The binder covered a long, mostly hydrophobic stretch of helical surface on its target, the putative catalytic core domain of a bacterial MazG NTP pyrophosphohydrolase. Leucines, valines and a phenylalanine made up much of this surface, with charged and polar side chains scattered among them. The binder, an 86-residue miniprotein, lay against it with its first and second helices.

Target sequence: MAVEVRDELSLALKIAGFSADTASLPMHLSEIEEEASTVLDLFTVLRSHAYRGDASATQETLAELAIALEHLLHHVNEALPGLQKELDIEPE

Starting binder: SKALKELVKYLKLLVKLLKGLIKVIKEFLKKRNNMSDEQAEELRKDLVKAFDEIVEIFSEKDPDEIKKRYKKASKELEKIMKKLNQ

All structures and effects described here were computed from models of the interface, and none was measured. Each variant was compared with its parent, the best design up to that point.

## Variant 1: phenylalanine 51 to histidine

In the binder's second helix, Phe51 rested against target Phe43, Leu65 and Leu69. Changing it to histidine gave a far poorer predicted binder, and the substitution was dropped. The complex could no longer be modelled reliably. Histidine keeps a flat ring but adds polar nitrogens, which were probably costly to bury among these hydrocarbon side chains.

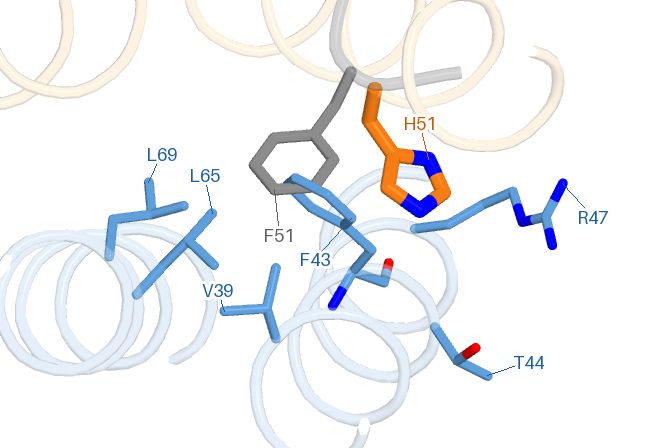
Phenylalanine 51 to histidine near target Phe43, Leu65 and Leu69, with the old side chain in gray, the new one in orange and target residues in blue. Each close-up shows one of several predicted models, with close polar atoms joined by dashes; the text goes by what most predictions agree on, which may be fewer bonds.

## Variant 2: leucine 18 to methionine

Leu18, in the binder's first helix, touched target Leu72 and Leu73. With methionine there, predicted affinity stayed about level, so leucine remained. Met18 kept the contact with target Leu73 and traded Leu72 for Leu69. One flexible hydrophobic side chain apparently served as well as another on this leucine-rich patch.

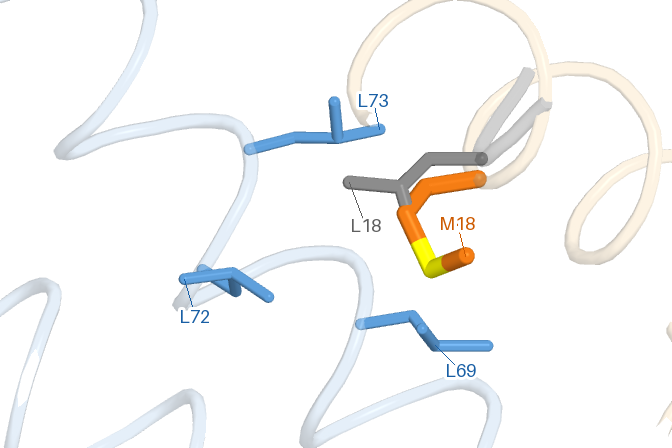
Leucine 18 to methionine, shown with target Leu69, Leu72 and Leu73.

## Variant 3: leucine 11 to asparagine

Earlier in the same helix, binder Leu11 sat against target Val76 and Leu80. Asparagine was strongly disfavored by the calculation and was discarded. No dependable binding arrangement emerged. Although close to leucine in size, asparagine ends in an amide that needs hydrogen-bond partners, which valine and leucine side chains cannot provide.

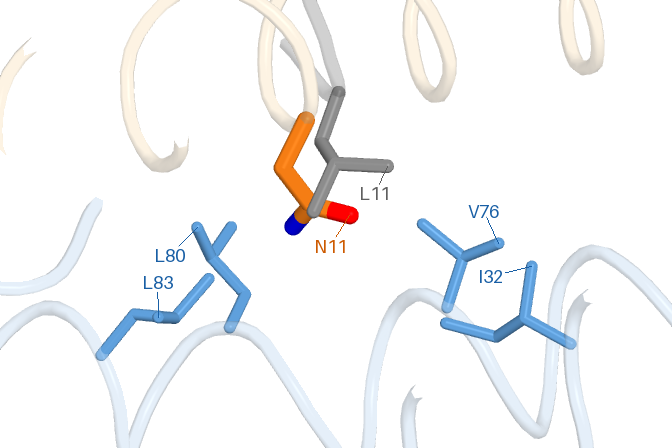
Leucine 11 to asparagine, shown with target Ile32, Val76, Leu80 and Leu83.

## Variant 4: phenylalanine 58 to isoleucine

Phe58, in the binder's second helix, contacted target Val5. The predicted effect of isoleucine was neutral, and the parent stood. Ile58 only grazed target Val5, while contacts appeared elsewhere: binder Leu4 met target Leu83, and binder Lys5 and Val8 met target Leu87. Either the ring contributed little, or these gains offset its loss.

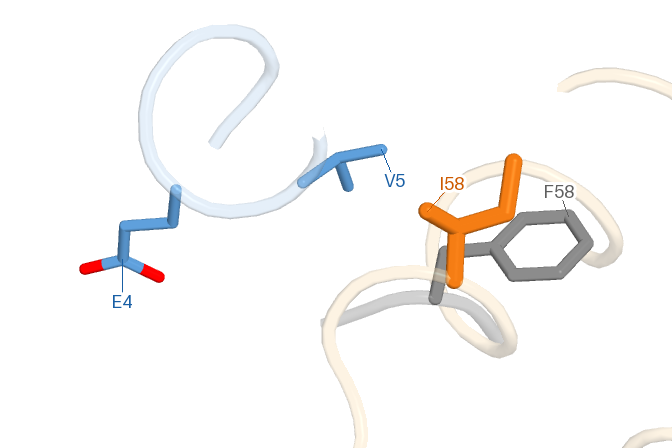
Phenylalanine 58 to isoleucine, shown with target Glu4 and Val5.

## Variant 5: aspartate 52 to phenylalanine

Binder Asp52, on the second helix, lay against target Phe43 and formed a salt bridge with target Arg47. Predicted affinity fell sharply with phenylalanine, so aspartate stayed. The model gave no trustworthy placement for this binder. A ring might seem a natural neighbor for target Phe43, but it removed the negative charge paired with Arg47, which was probably the greater loss.

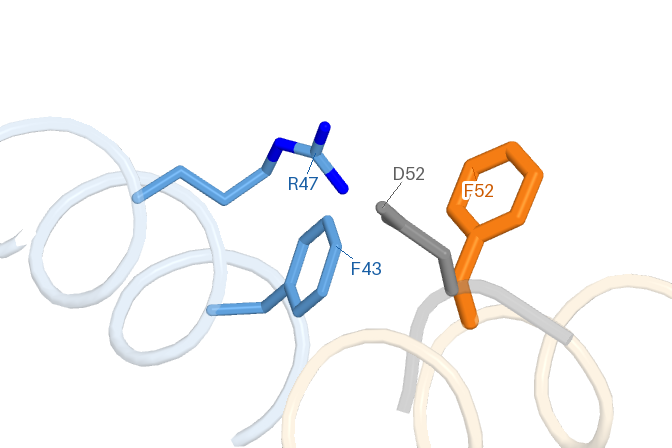
Aspartate 52 to phenylalanine, shown with target Phe43 and Arg47.

## Variant 6: asparagine 33 to aspartate

Asn33, at the end of the binder's first helix, had no consistent contact with the target. The aspartate variant was a better predicted binder and became the parent. Asp33 made no lasting contact either. At the opposite end of the helix, binder Leu4 gained target Leu83 and Glu86, and binder Leu7 gained target Leu83. A small shift in how the helix sat may have helped, but the contacts did not explain how the new charge would cause it.

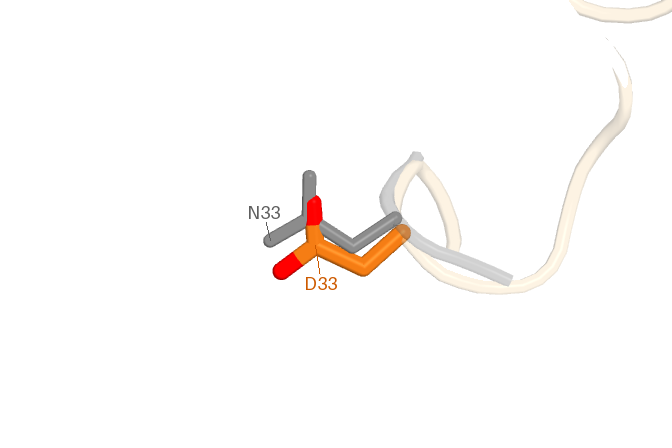
Asparagine 33 to aspartate, with the old binder laid onto the new pose and no target residue near enough to draw.

## Variant 7: phenylalanine 28 to tryptophan

Binder Phe28, late in the first helix, leaned on target Leu62. Tryptophan had a negative predicted effect and was not kept.

Trp28 still reached target Leu62, but its neighbors rearranged. Binder Leu47 lost target Leu62, binder Arg32 lost its packing against target Gln59, and binder Arg44 moved from target Ala55 to Ala50. Binder Ile25 gained target Leu65. The larger ring seemed to disturb the surrounding fit more than it added to it.

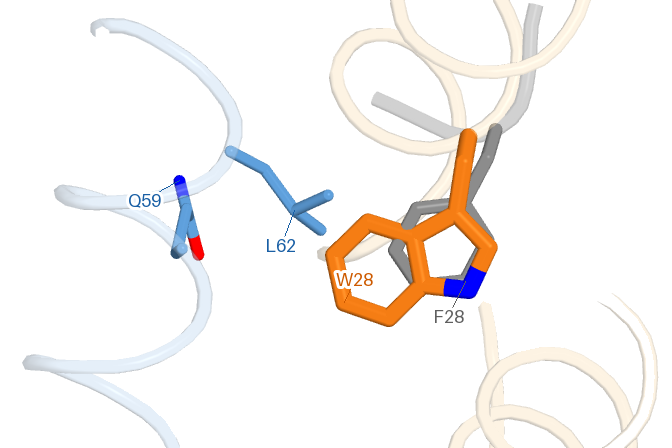
Phenylalanine 28 to tryptophan, shown with target Gln59 and Leu62.

## Variant 8: phenylalanine 51 to tyrosine

This substitution added a hydroxyl to binder Phe51, the ring facing the hydrophobic patch around target Phe43 and Leu65. The calculation disfavored it heavily, and phenylalanine was retained. As with histidine, no convincing complex was found. Both results suggested that this site tolerated polar groups badly, though tyrosine's extra length may also have caused crowding.

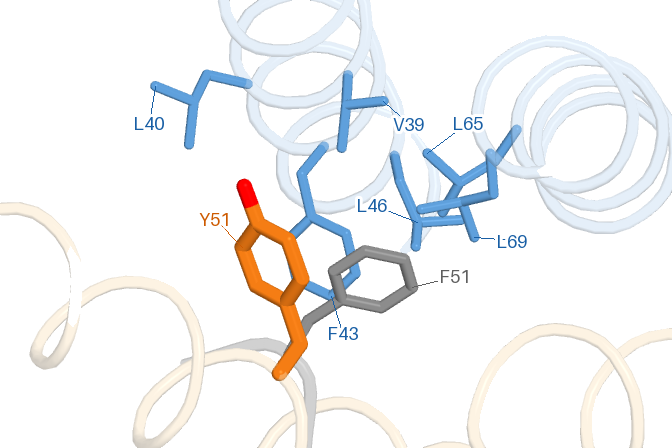
Phenylalanine 51 to tyrosine, with target residues including Phe43, Leu46, Leu65 and Leu69.

## Variant 9: aspartate 52 to isoleucine

Isoleucine replaced binder Asp52, the salt-bridge partner of target Arg47 and a neighbor of target Phe43. The result was a much poorer predicted binder, and it was set aside.

Ile52 touched target Phe43 but could not pair with the arginine. Binder Lys12 also lost a hydrogen bond to target Gln84, and binder Leu47 came away from target Leu62. With two differently shaped hydrophobic replacements both doing badly, the missing charge was the simplest explanation.

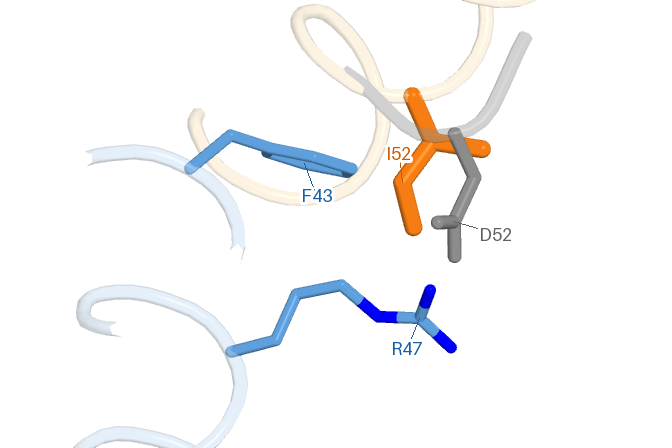
Aspartate 52 to isoleucine, shown with target Phe43 and Arg47.

## Variant 10: arginine 32 to phenylalanine

Near the end of the binder's first helix, Arg32 lay against target Gln59. The hydrogen bond between them in the starting design was absent in this parent. Predicted affinity rose with phenylalanine, which was carried forward alongside Asp33.

Phe32 touched the same glutamine, so no new partner accounted for the gain. A rigid ring may have covered that side chain at less cost than a flexible, charged arginine, which must shed water to pack closely.

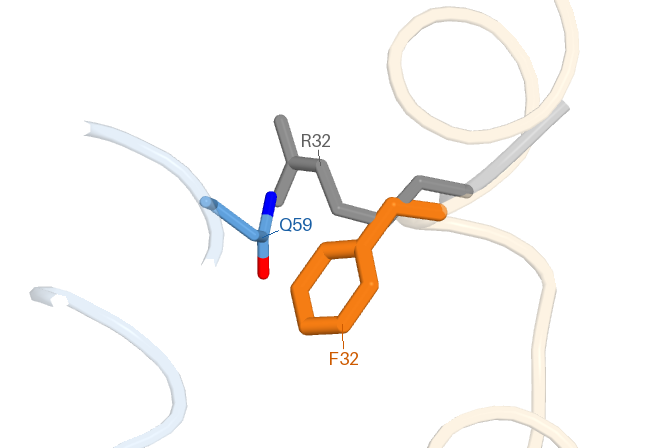
Arginine 32 to phenylalanine, shown with target Gln59.

## Variant 11: leucine 11 to threonine

Binder Leu11 still spanned target Val76 and Leu80. For threonine, the predicted effect was strongly negative, and the parent was unchanged.

Thr11 held on to target Leu80 but no longer reached Val76. The hydrogen bond from binder Lys12 to target Gln84 disappeared, and a new contact between binder Leu4 and target Phe18 did not compensate. Like asparagine, threonine probably brought too much polarity and too little hydrophobic surface.

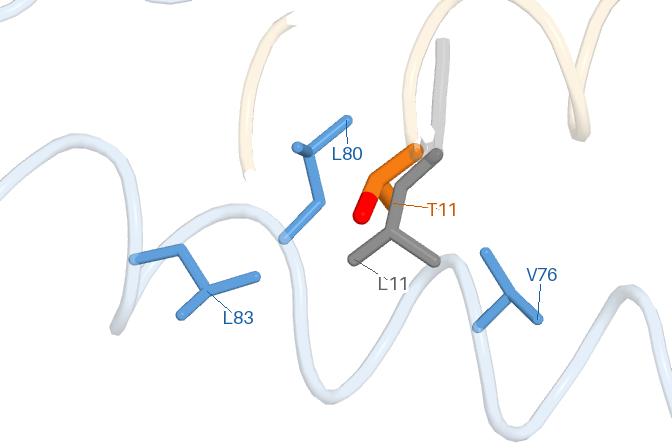
Leucine 11 to threonine, shown with target Val76, Leu80 and Leu83.

## Variant 12: phenylalanine 51 to alanine

In the current parent, binder Phe51 contacted target Val39, Phe43 and Leu65. Cutting it back to alanine left predicted affinity essentially unchanged, so the substitution was not adopted.

Ala51 touched only target Phe43, and the interface adjusted around it. Binder Ile25 gained target Ala66, binder Arg44 hydrogen-bonded to target Gln59, and binder Val48 moved from target Phe43 to Ala50, while binder Leu29 lost target Leu62. The ring was evidently dispensable in this parent. The trouble with histidine and tyrosine therefore seemed to lie in what they introduced, most likely their polar atoms.

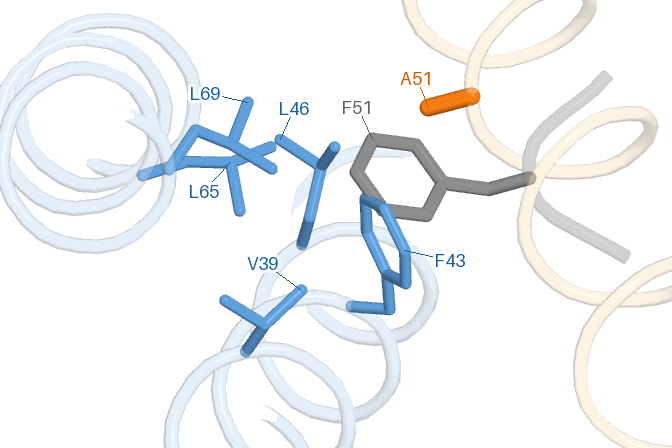
Phenylalanine 51 to alanine, with target residues including Val39, Phe43 and Leu65.

## Variant 13: phenylalanine 58 to methionine

By this stage, binder Phe58 had no persistent partner on the target. Methionine was disfavored by the calculation and was rejected. Met58 did reach target Leu40, a reminder that an added contact need not improve a design. Since isoleucine had been neutral in an earlier parent, losing the ring was not an obvious cause, and the contacts left the decline unexplained.

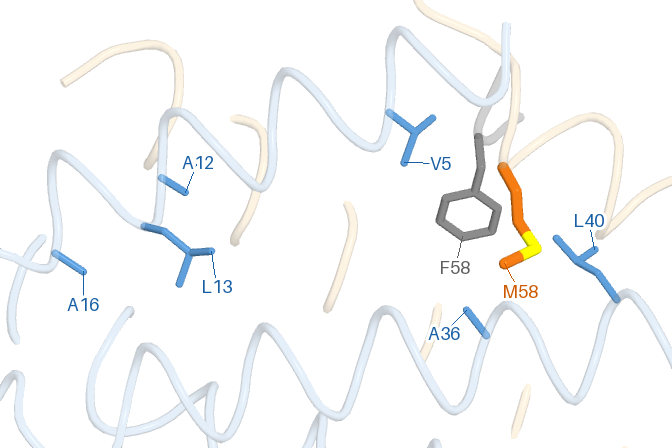
Phenylalanine 58 to methionine, with target residues including Val5, Ala36 and Leu40.

## Variant 14: isoleucine 25 to leucine

Ile25, in the binder's first helix, rested on target Leu62 and Leu65. Leucine was neither a better nor a poorer predicted binder to any clear degree, and isoleucine stayed.

Leu25 kept both partners and added target Ala66. Binder Arg44 gained contacts with target Gln59 and Leu62, including a hydrogen bond to the glutamine. Meanwhile, binder Leu29 lost those same partners and binder Val48 lost target Phe43. The gains and losses appeared to cancel.

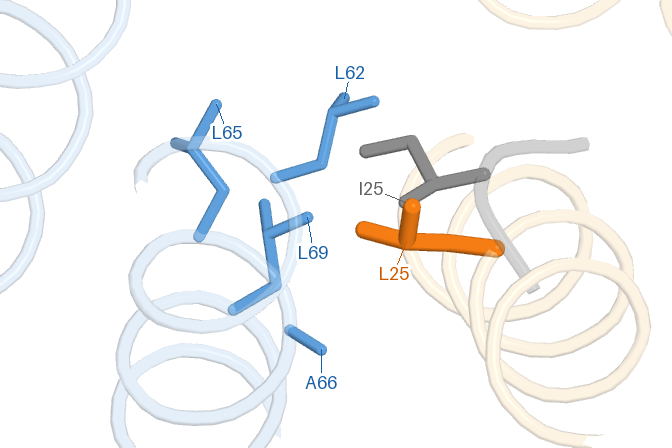
Isoleucine 25 to leucine, shown with target Leu62, Leu65, Ala66 and Leu69.

## Variant 15: leucine 11 to asparagine

Asparagine again replaced binder Leu11 beside target Val76 and Leu80, now in the parent carrying Phe32 and Asp33. Predicted affinity fell steeply, and leucine was kept. Once more, the binder could not be placed with any certainty. Improvements at the far end of the helix apparently could not offset an amide in this hydrophobic site.

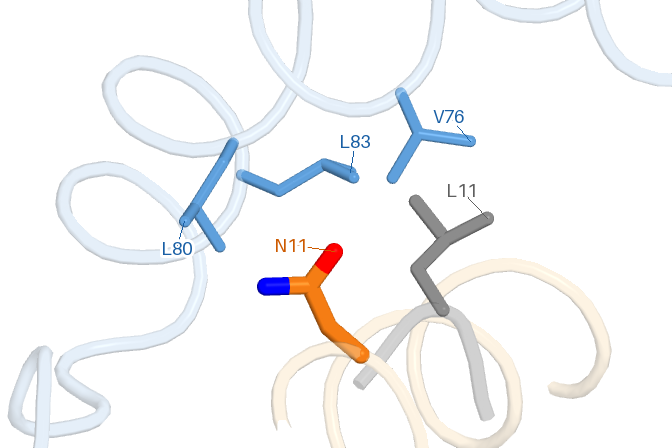
Leucine 11 to asparagine, shown with target Val76, Leu80 and Leu83.

## Variant 16: valine 15 to arginine

One helical turn beyond Leu11, binder Val15 touched target Leu73 and Val76. Arginine was favored by the calculation, and this variant became the parent.

Arg15 kept target Leu73 and exchanged Val76 for Leu80, without a salt bridge. Arginine has a long hydrocarbon stem, which plausibly lay across the leucines while its charged tip stayed in water. The short polar side chains tried at position 11 had no such reach.

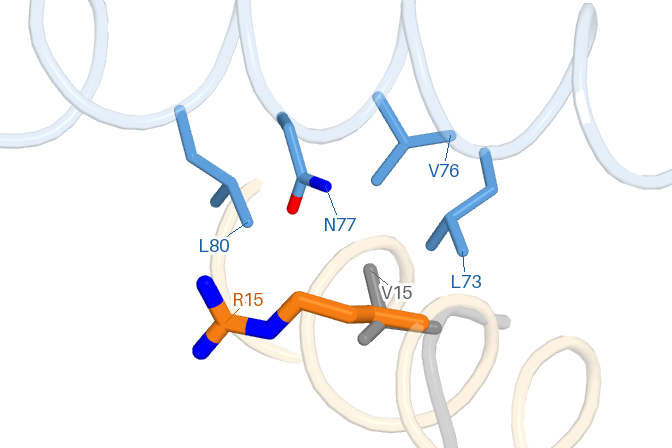
Valine 15 to arginine, shown with target Leu73, Val76, Asn77 and Leu80.

## Variant 17: isoleucine 22 to glutamate

Binder Ile22, midway along the first helix, contacted target Leu69, Glu70 and Leu73. Glutamate made a poorer predicted binder and was not carried forward.

Glu22 still touched target Leu69 and Glu70 but lost Leu73, and its negative charge sat close to that of Glu70. The salt bridge from binder Lys26 to target Glu70 vanished, as did the contact between binder Leu11 and target Val76. Binder Arg15 gained target Val76 and a hydrogen bond to target Asn77, but charge repulsion and lost packing probably outweighed these.

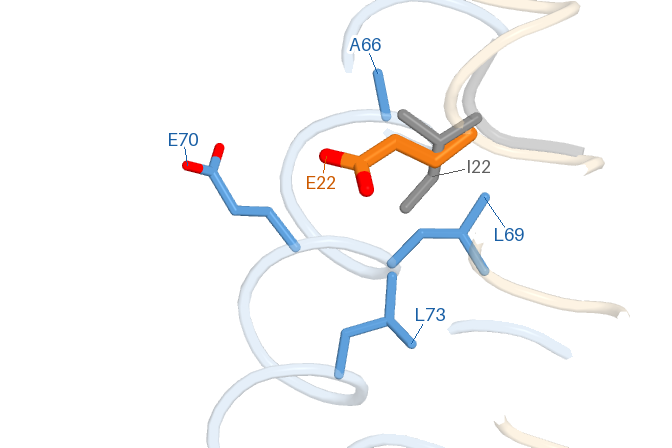
Isoleucine 22 to glutamate, shown with target Ala66, Leu69, Glu70 and Leu73.

## The resulting design

The best design was variant 16, which combined asparagine 33 to aspartate, arginine 32 to phenylalanine and valine 15 to arginine. It was a far better predicted binder than the starting design, with a confidently modelled interface.

Final binder: SKALKELVKYLKLLRKLLKGLIKVIKEFLKKFDNMSDEQAEELRKDLVKAFDEIVEIFSEKDPDEIKKRYKKASKELEKIMKKLNQ

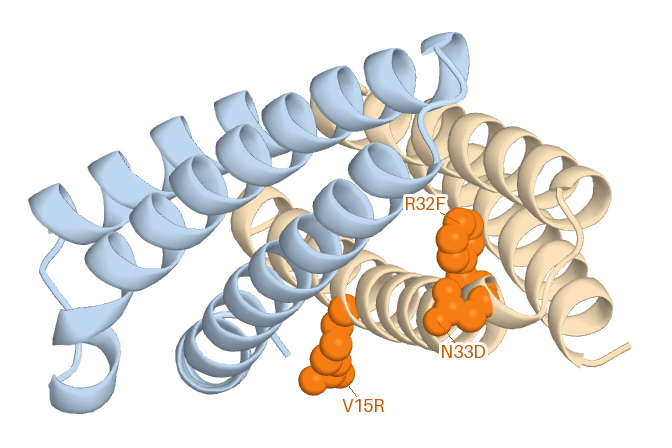
The whole final complex, with the target in pale blue, the binder in pale orange and the side chains that differ from the start as orange spheres.

The predictions favored a hydrophobic stripe along the binder's first helix. Leu4, Leu7, Val8 and Leu11 covered the target from Val76 to Leu87, while Leu18, Leu21, Ile22, Ile25, Phe28 and Leu29 covered it from Leu62 to Leu73. Leucine was strongly preferred to short polar residues at position 11, whereas positions 18 and 25 accepted similar hydrophobic side chains. The calculation also favored a long arginine at 15, phenylalanine at 32 and, for unclear reasons, aspartate at 33.

On the binder's second helix, the predictions called for a nonpolar residue at 51, large or small, facing target Phe43, and for aspartate at 52 opposite target Arg47. Binder Lys26 and Lys12 supplied further polar links to target Glu70 and Gln84, though neither was varied. The changes to avoid, by these predictions, were short polar side chains at 11, polar rings at 51, hydrophobic replacements for Asp52, tryptophan at 28, methionine at 58, and a negative charge at 22 beside target Glu70.